The target is the protein component of bacterial ribonuclease P, the enzyme that trims the 5′ ends of precursor tRNAs. The site is a patch of strands and neighboring helices, rich in charged side chains, and the binder is an antibody Fv. All the structures and binding effects described here come from computation, not from experiments at the bench.

Target sequence: MPRRARLGRGTELTACWEEGRKLRTPSLDLAWRANQAGHPRLGIVVPRFQQTAVARNRLRRRLREVLRRGPLHTLPPVDLVVRAKRTAYAASFAVLRAELTEATARIA

Starting binder: VH: QVQLVQSGAEVKKPGASVKVSCKASGYTSTDYDINWVRQAPGQGLEWMGDISTKDGSTQYDKKFQGRVTMTRDTSISTAYMELSRLRSDDTAVYYCARSNVKRRRLGKFPVWGQGTTVTVSS VL: DIQMTQSPSFLSASVGDRVTITCRASQGVSNGLAWYQQKPEKAPKRLIYAASNLQSGVPSRFSGSGSGTEFTLTISSLQPEDFATYYCQQNEWYPYTFGQGTKLEIK

Here is the predicted structure of the unmutated complex.
Amino acid sequence: MPRRARLGRGTELTACWEEGRKLRTPSLDLAWRANQAGHPRLGIVVPRFQQTAVARNRLRRRLREVLRRGPLHTLPPVDLVVRAKRTAYAASFAVLRAELTEATARIA
Amino acid sequence: QVQLVQSGAEVKKPGASVKVSCKASGYTSTDYDINWVRQAPGQGLEWMGDISTKDGSTQYDKKFQGRVTMTRDTSISTAYMELSRLRSDDTAVYYCARSNVKRRRLGKFPVWGQGTTVTVSS
Amino acid sequence: DIQMTQSPSFLSASVGDRVTITCRASQGVSNGLAWYQQKPEKAPKRLIYAASNLQSGVPSRFSGSGSGTEFTLTISSLQPEDFATYYCQQNEWYPYTFGQGTKLEIK
């Protein structure tokens, strides 16, 4: 994922949760707000939930790949934070893709 | 101080569209959302979606996605909800309600419009 | 989507009674919960916001409590003007969802 498309500052992440619109799916929590960057910026949060570092990094990579392949190209200029719930660790790639596709379509 | 005044009752045939307006008065801030909620006769409240008056961004309940369009005209402090391909089960009172974006701790929907009755009959 | 379930759906009570209405969320909504009163042919009126905060101008006999998934609206001493339909609403997570309502009638 391009560096420009990454949401990097903790204050920007917090602003999405506190001031943005929020959506919940079976595996994910999403928060977003319009930005001034002119393009989507993404933050991915994967809490540990007593999982291994390998499992956590795998989940982060899967979420990033789903977003990069589809939603990143169709989103309006928003800051979007995707936070994995515990159930996301057990979700298939197809399930995560379906949830993110449906959820981000509601953002448009 | 803030009031939301909605357009008048509408009678429509199935297949038509309806556009309901919601004019804000008594307050000049543009940093708020207008929510649309409907209530069929004898039924409960159903959230349809919202629109940011600041930037025009929308969020729709999936039930209405593809049939509803929410817009606003900031020059006259008015929000609009348009519902297309009307069916008899779209007969309801349609309410607008205001939410402050920056004052989330004050809760949502403190101010409601008076409601607009839309009747869809053949 | 988060389903809100109110209990009871109907309630018959007398003036002076203490009335309790409960609302359960299918998932946690923190304190993003409001209570509304609706009289026939009128728009809903907000009574309680953020689970427990009394709206300005609402009588102190109304109170709200709870967080997460379980919430309660209490009317400490029922008055004649309190006969109405009451709704809870979660407004933490889109789509915002309402309970099915509780119709409070005079006995």

Numbering runs sequentially along each chain. Binder residues are labeled heavy or light, and unlabeled residues belong to the target. Each round is compared with the reference, the best design so far.

Round 1 makes light Y94I in CDR-L3. The tyrosine hydrogen-bonds to target R21, rests against R21, K22 and W32, and shares a backbone hydrogen bond with K22. Introduced into the binder, the substitution improves predicted affinity, and it enters the reference. Isoleucine keeps only the backbone bond, and light W93 loses a contact with W17, so the contacts do not explain the gain.

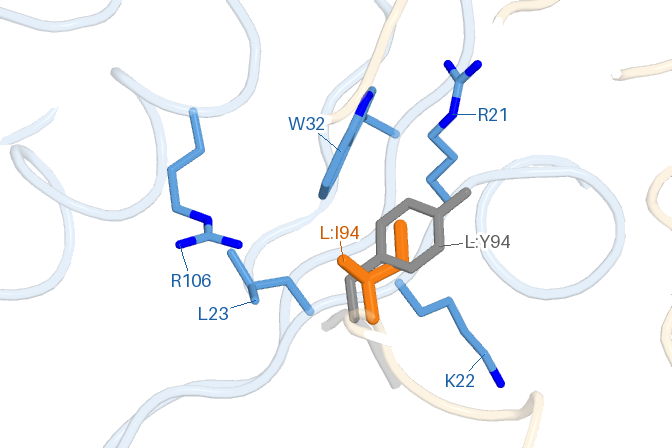
Light Y94I near R21, K22 and W32, with the old side chain gray, the new one orange and target residues blue. Each close-up shows one of several predicted models, with close polar atoms joined by dashes; the discussion ignores those that don't recur across predictions.

Round 2 tries light E92M, replacing a CDR-L3 glutamate that lies against K22 and forms a salt bridge with it. Assuming the binder acquires it, the complex is expected to be far less stable, so the reference stands. No reliable binding geometry emerges, plausibly because methionine cannot balance the lysine's charge.

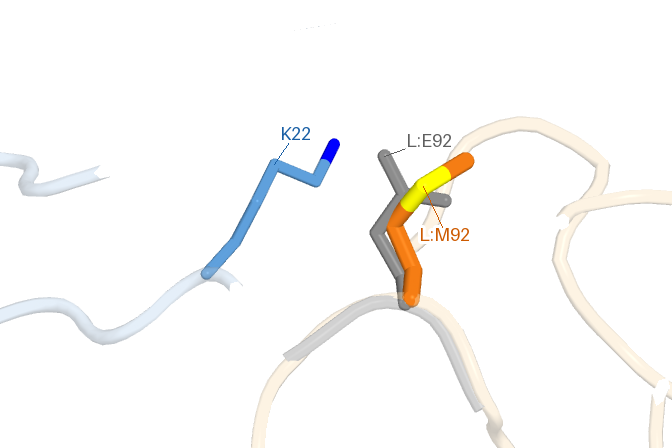
Light E92M beside K22, with the variant overlaid on the earlier pose.

Round 3 moves next door with light W93D. The tryptophan lies across K22, L23, R24 and D29 on the target's strands. Predicted binding goes down sharply, and the tryptophan stays. The variant cannot be placed with confidence; a small, charged aspartate probably cannot cover the same surface.

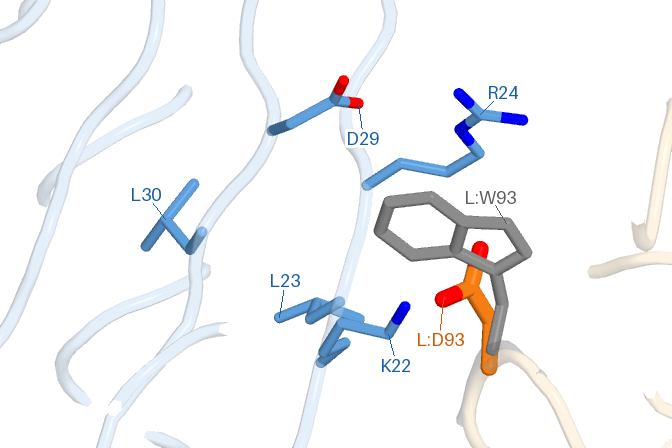
Light W93D overlaid on the earlier pose, near K22, L23, R24 and D29.

Round 4 tests heavy S52D/R103N. The CDR-H2 serine only grazes R21, and the CDR-H3 arginine has no lasting target contact. If the pair is engineered in, the target is predicted to find the binder a far looser partner, and neither is kept. There is no dependable structure to inspect, and the sparse old contacts do not explain the loss.

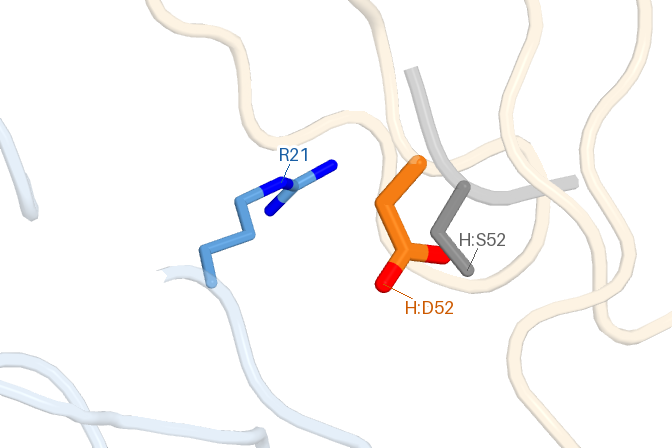
Heavy S52D beside R21.

Round 5 tries light W93H, putting a smaller ring on the surface formed by K22, L23, R24 and D29. Computed affinity is severely compromised, and the reference holds. The binder finds no convincing pose, suggesting that histidine is too small or too polar to stand in for tryptophan.

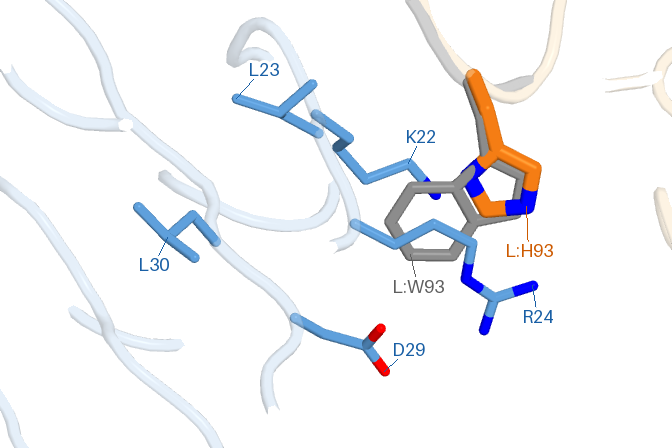
Light W93H overlaid on the earlier pose, near K22, L23, R24 and D29.

Round 6 combines heavy K102S/light I94P. The CDR-H3 lysine brushes E19, while the isoleucine makes the backbone bond to K22. With both, the modeled complex is much less stable, and they are dropped. The pose is uncertain. Proline lacks an amide hydrogen and restricts the backbone, which could disrupt the K22 bond, though the lysine's removal may also matter.

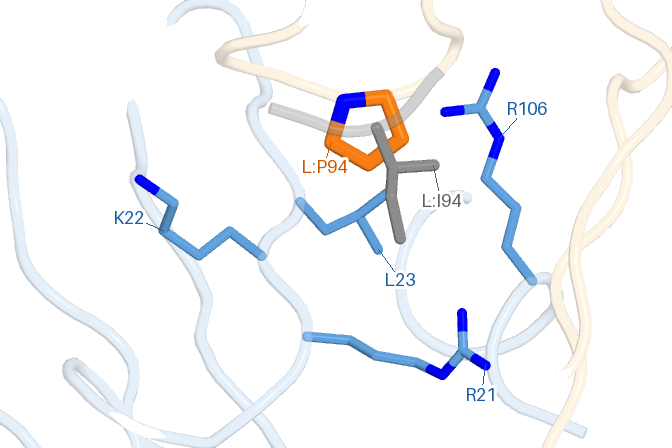
Light I94P near R21, K22 and L23.

Round 7 tries heavy K102R/light I94Y, again changing the residues that meet E19 and the K22 backbone. Predicted binding goes down, so the reference is retained. Tyrosine keeps the backbone bond, hydrogen-bonds to R21 and contacts R21, L23 and W32, while arginine finds no steady partner. Hydrogen bonds from heavy S57 to R21 and from the heavy Y60 backbone to R106 disappear. Those losses may outweigh the gains, but neither substitution can be blamed alone.

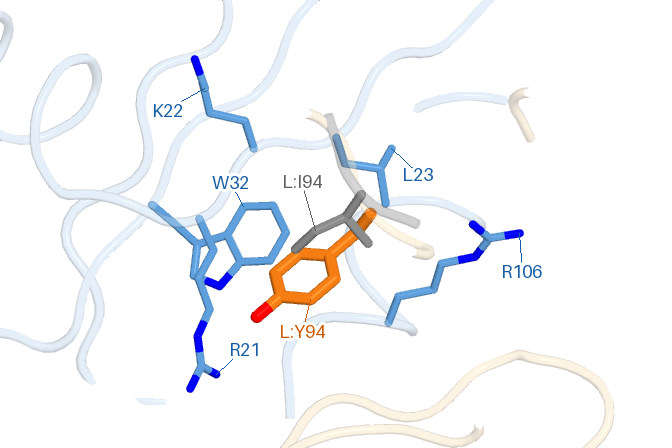
Light I94Y among R21, K22, L23 and W32.

Round 8 makes light W93Q, exchanging the ring on K22, L23, R24 and D29 for a flexible amide. The target is expected to find this a much looser partner, and it is set aside. No trustworthy pose results, probably because glutamine lacks the broad, flat face of tryptophan.

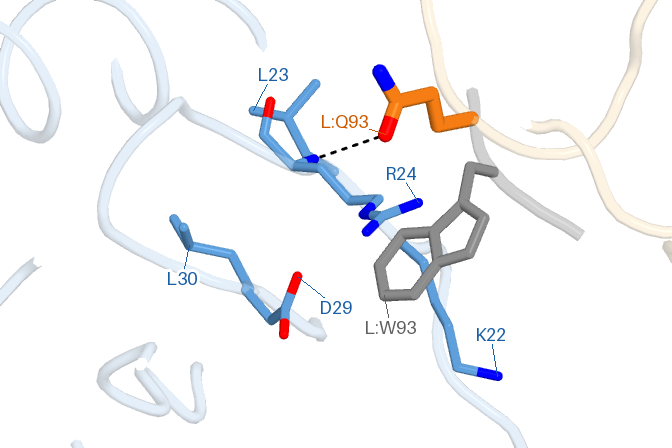
Light W93Q near K22, L23, R24 and D29.

Round 9 tests light W93F/Y96F, changing the same strand-covering tryptophan and a CDR-L3 tyrosine with no persistent target contact. Introduced together, they badly compromise predicted affinity and are not carried forward. The binding geometry is unresolved. The smaller ring at light 93 is a plausible cause, but this round cannot separate the two.

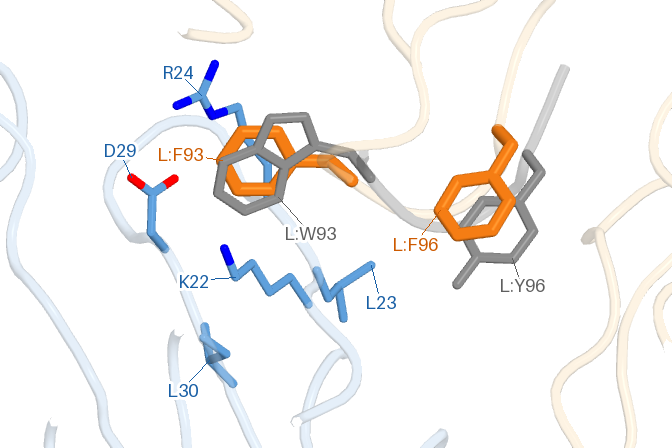
Light W93F/Y96F with K22, L23, R24 and D29.

Round 10 tries light I94M, where isoleucine contributes the backbone bond to K22. Assuming the binder acquires it, the complex is predicted to be about as stable as before, so isoleucine remains. Methionine keeps the bond and leans on R21, and heavy D55 gains a contact with A34. These additions apparently bring little net benefit.

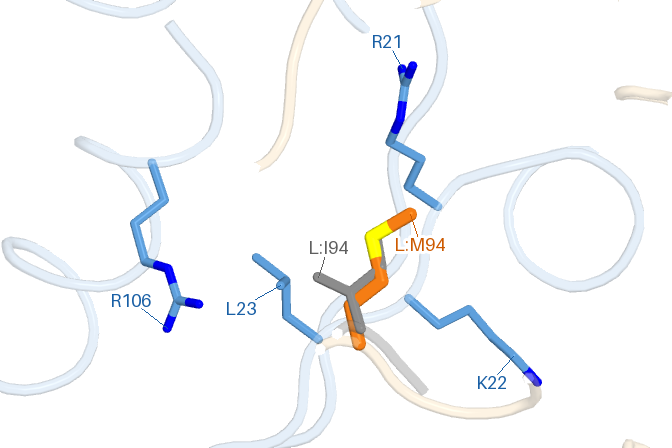
Light I94M near R21, K22 and L23.

Round 11 turns to CDR-H2 with heavy Q59M, replacing a glutamine that rests against R21. Computed binding goes up, and this becomes the reference. Methionine touches W32 and R106 as well as R21, and heavy K62 settles against R106. A flexible, nonpolar side chain likely suits the surface formed by the target's tryptophan ring and the hydrocarbon stems of its arginines.

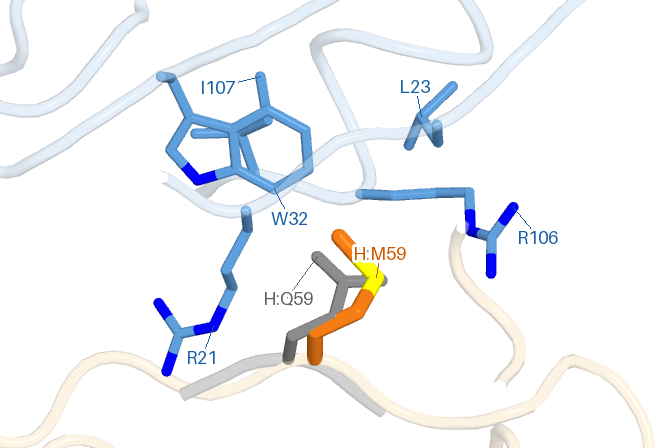
Heavy Q59M among R21, W32 and R106.

Round 12 makes light I94E. In the current reference, isoleucine contacts R21 in addition to bonding with the K22 backbone. With glutamate engineered in, the binder is predicted to be a looser partner, and isoleucine stays. Glutamate preserves both contacts and adds a salt bridge to R21. Elsewhere, light D1 pairs with R106, heavy M59 reaches L23 and heavy D55 meets A34. The cost of partly burying another charge may exceed these gains, since heavy D50 already offers R21 an acidic partner.

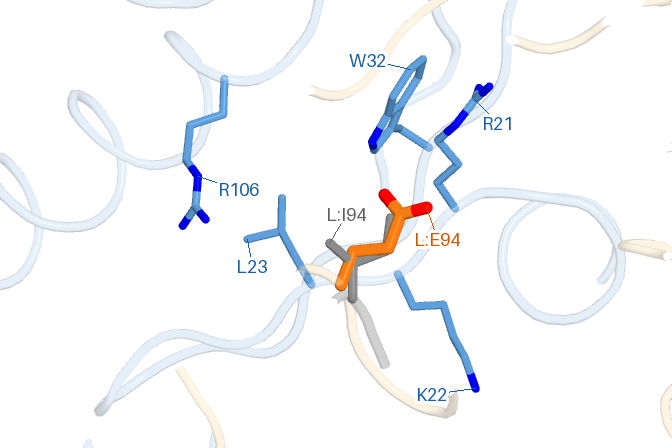
Light I94E near R21, K22 and W32.

Round 13 tests light W93F alone, at the contact with K22, L23, R24 and D29. Modeled affinity is heavily compromised, and the reference is unchanged. The binder adopts a different pose, with phenylalanine against L23, W32 and R106. Aromatic character alone seems insufficient to hold the original arrangement.

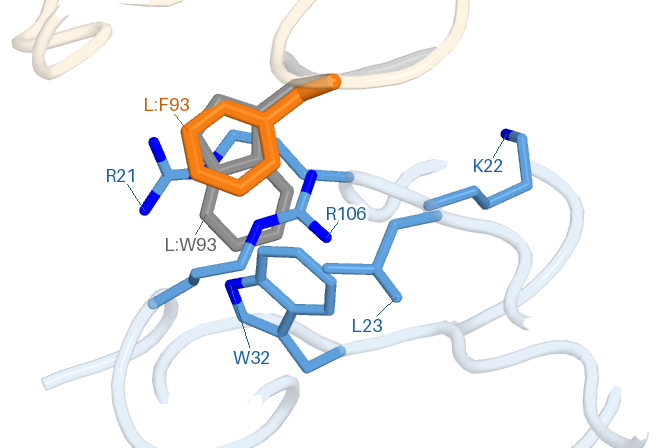
Light W93F near L23, W32 and R106, with the old binder overlaid on the new pose.

Round 14 tries light I94Y by itself, replacing the isoleucine that meets R21 and the K22 backbone. The complex is expected to be about as stable as before, and isoleucine is retained. Tyrosine keeps the backbone bond, lies against R21 and K22, and hydrogen-bonds to R21. Isoleucine's advantage in round 1 thus appears to depend on its surroundings, which now include heavy M59.

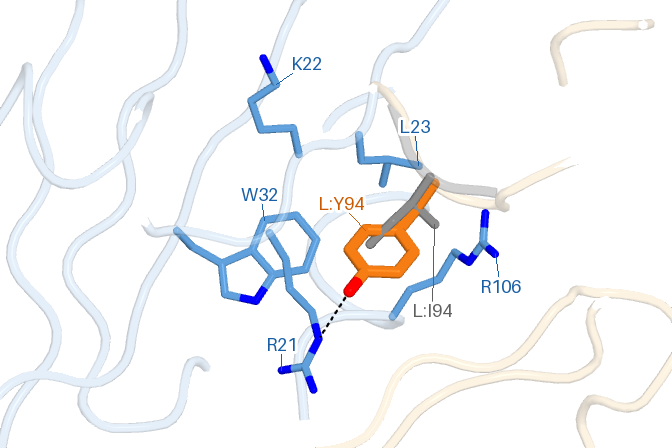
Light I94Y beside R21, K22 and W32.

Round 15 combines light E92Y/W93D, changing both the salt bridge to K22 and the ring across K22, L23, R24 and D29. Predicted binding goes down steeply, and the pair is discarded. No credible pose emerges, in keeping with the earlier single substitutions at each position.

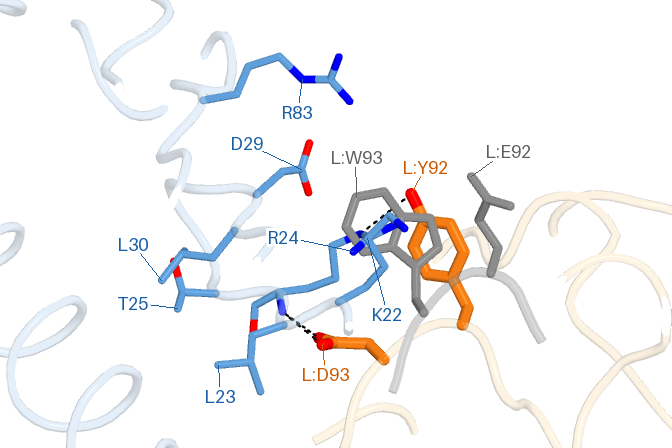
Light E92Y/W93D near K22, L23, R24 and D29.

Round 16 tests heavy D33M/D55S. The CDR-H1 aspartate, heavy D33, formed a salt bridge with R21 at the start but now only skims it, and heavy D55 in CDR-H2 just reaches A34. If both are engineered in, the target is predicted to find the binder a tighter partner, and they join the reference. Methionine nestles against R21, while serine stays at the fringe of A34. Better packing around the arginine may help, as may shedding underused charges, but the credit cannot be divided.

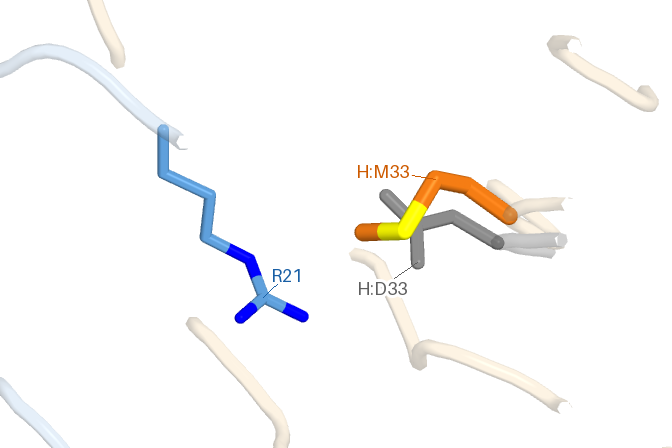
Heavy D33M beside R21.

Round 17 applies light W93Q to the updated reference, where tryptophan still covers K22, L23, R24 and D29. Predicted affinity is greatly compromised, so the substitution is rejected. The binder shifts to another pose, in which glutamine makes no sustained target contact. The heavy-chain gains apparently cannot make up for the missing ring.

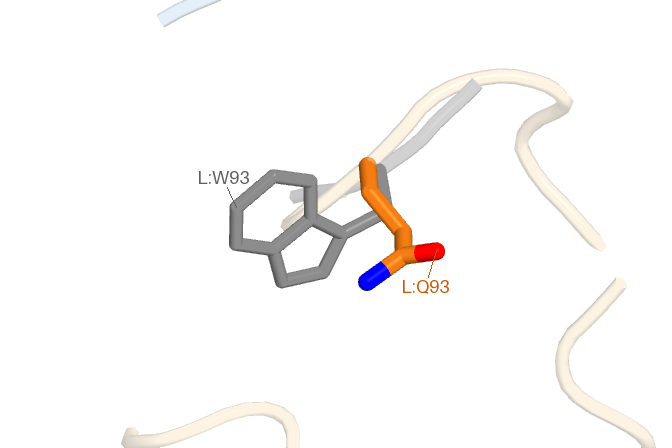
Light W93Q, with the old binder overlaid on the new pose.

The best design is the one from round 16, carrying light Y94I and heavy D33M/D55S/Q59M. It is predicted to bind far better than the starting binder, and its interface is modeled with confidence.

Final binder: VH: QVQLVQSGAEVKKPGASVKVSCKASGYTSTDYMINWVRQAPGQGLEWMGDISTKSGSTMYDKKFQGRVTMTRDTSISTAYMELSRLRSDDTAVYYCARSNVKRRRLGKFPVWGQGTTVTVSS VL: DIQMTQSPSFLSASVGDRVTITCRASQGVSNGLAWYQQKPEKAPKRLIYAASNLQSGVPSRFSGSGSGTEFTLTISSLQPEDFATYYCQQNEWIPYTFGQGTKLEIK

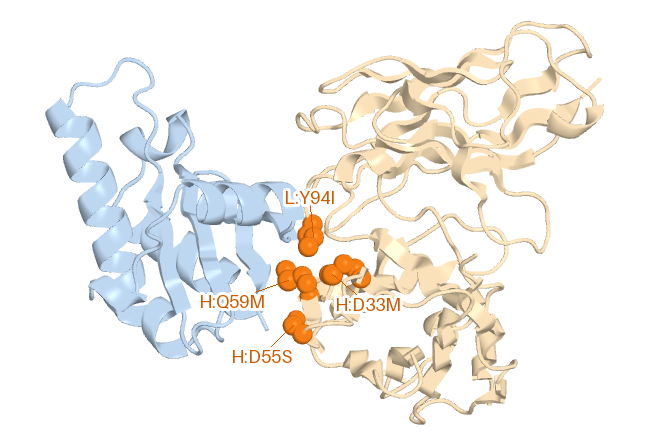
The final complex, with the target pale blue, the binder pale orange and side chains that differ from the start shown as orange spheres.

Against this target, the predictions favor a CDR-L3 anchored on the strand running from R21 to R24. Light 93 wants tryptophan, since every replacement tried, even an aromatic one, fares far worse. Light 92 favors glutamate opposite K22. Light 94 supplies a backbone bond to K22 and is more permissive: isoleucine and methionine serve, as does tyrosine alongside heavy M59. Glutamate is disfavored there, and proline is suspect, though tested only in a pair.

On the heavy chain, the predictions favor surrounding R21 with both polar and nonpolar partners: a salt bridge from heavy D50, hydrogen bonds from heavy S57, and methionine at heavy 59 reaching across to W32 and R106. Methionine at heavy 33 is favored together with serine at heavy 55. Avoid adding acids near R21 simply because it is positive, as both variants that do so lose predicted affinity.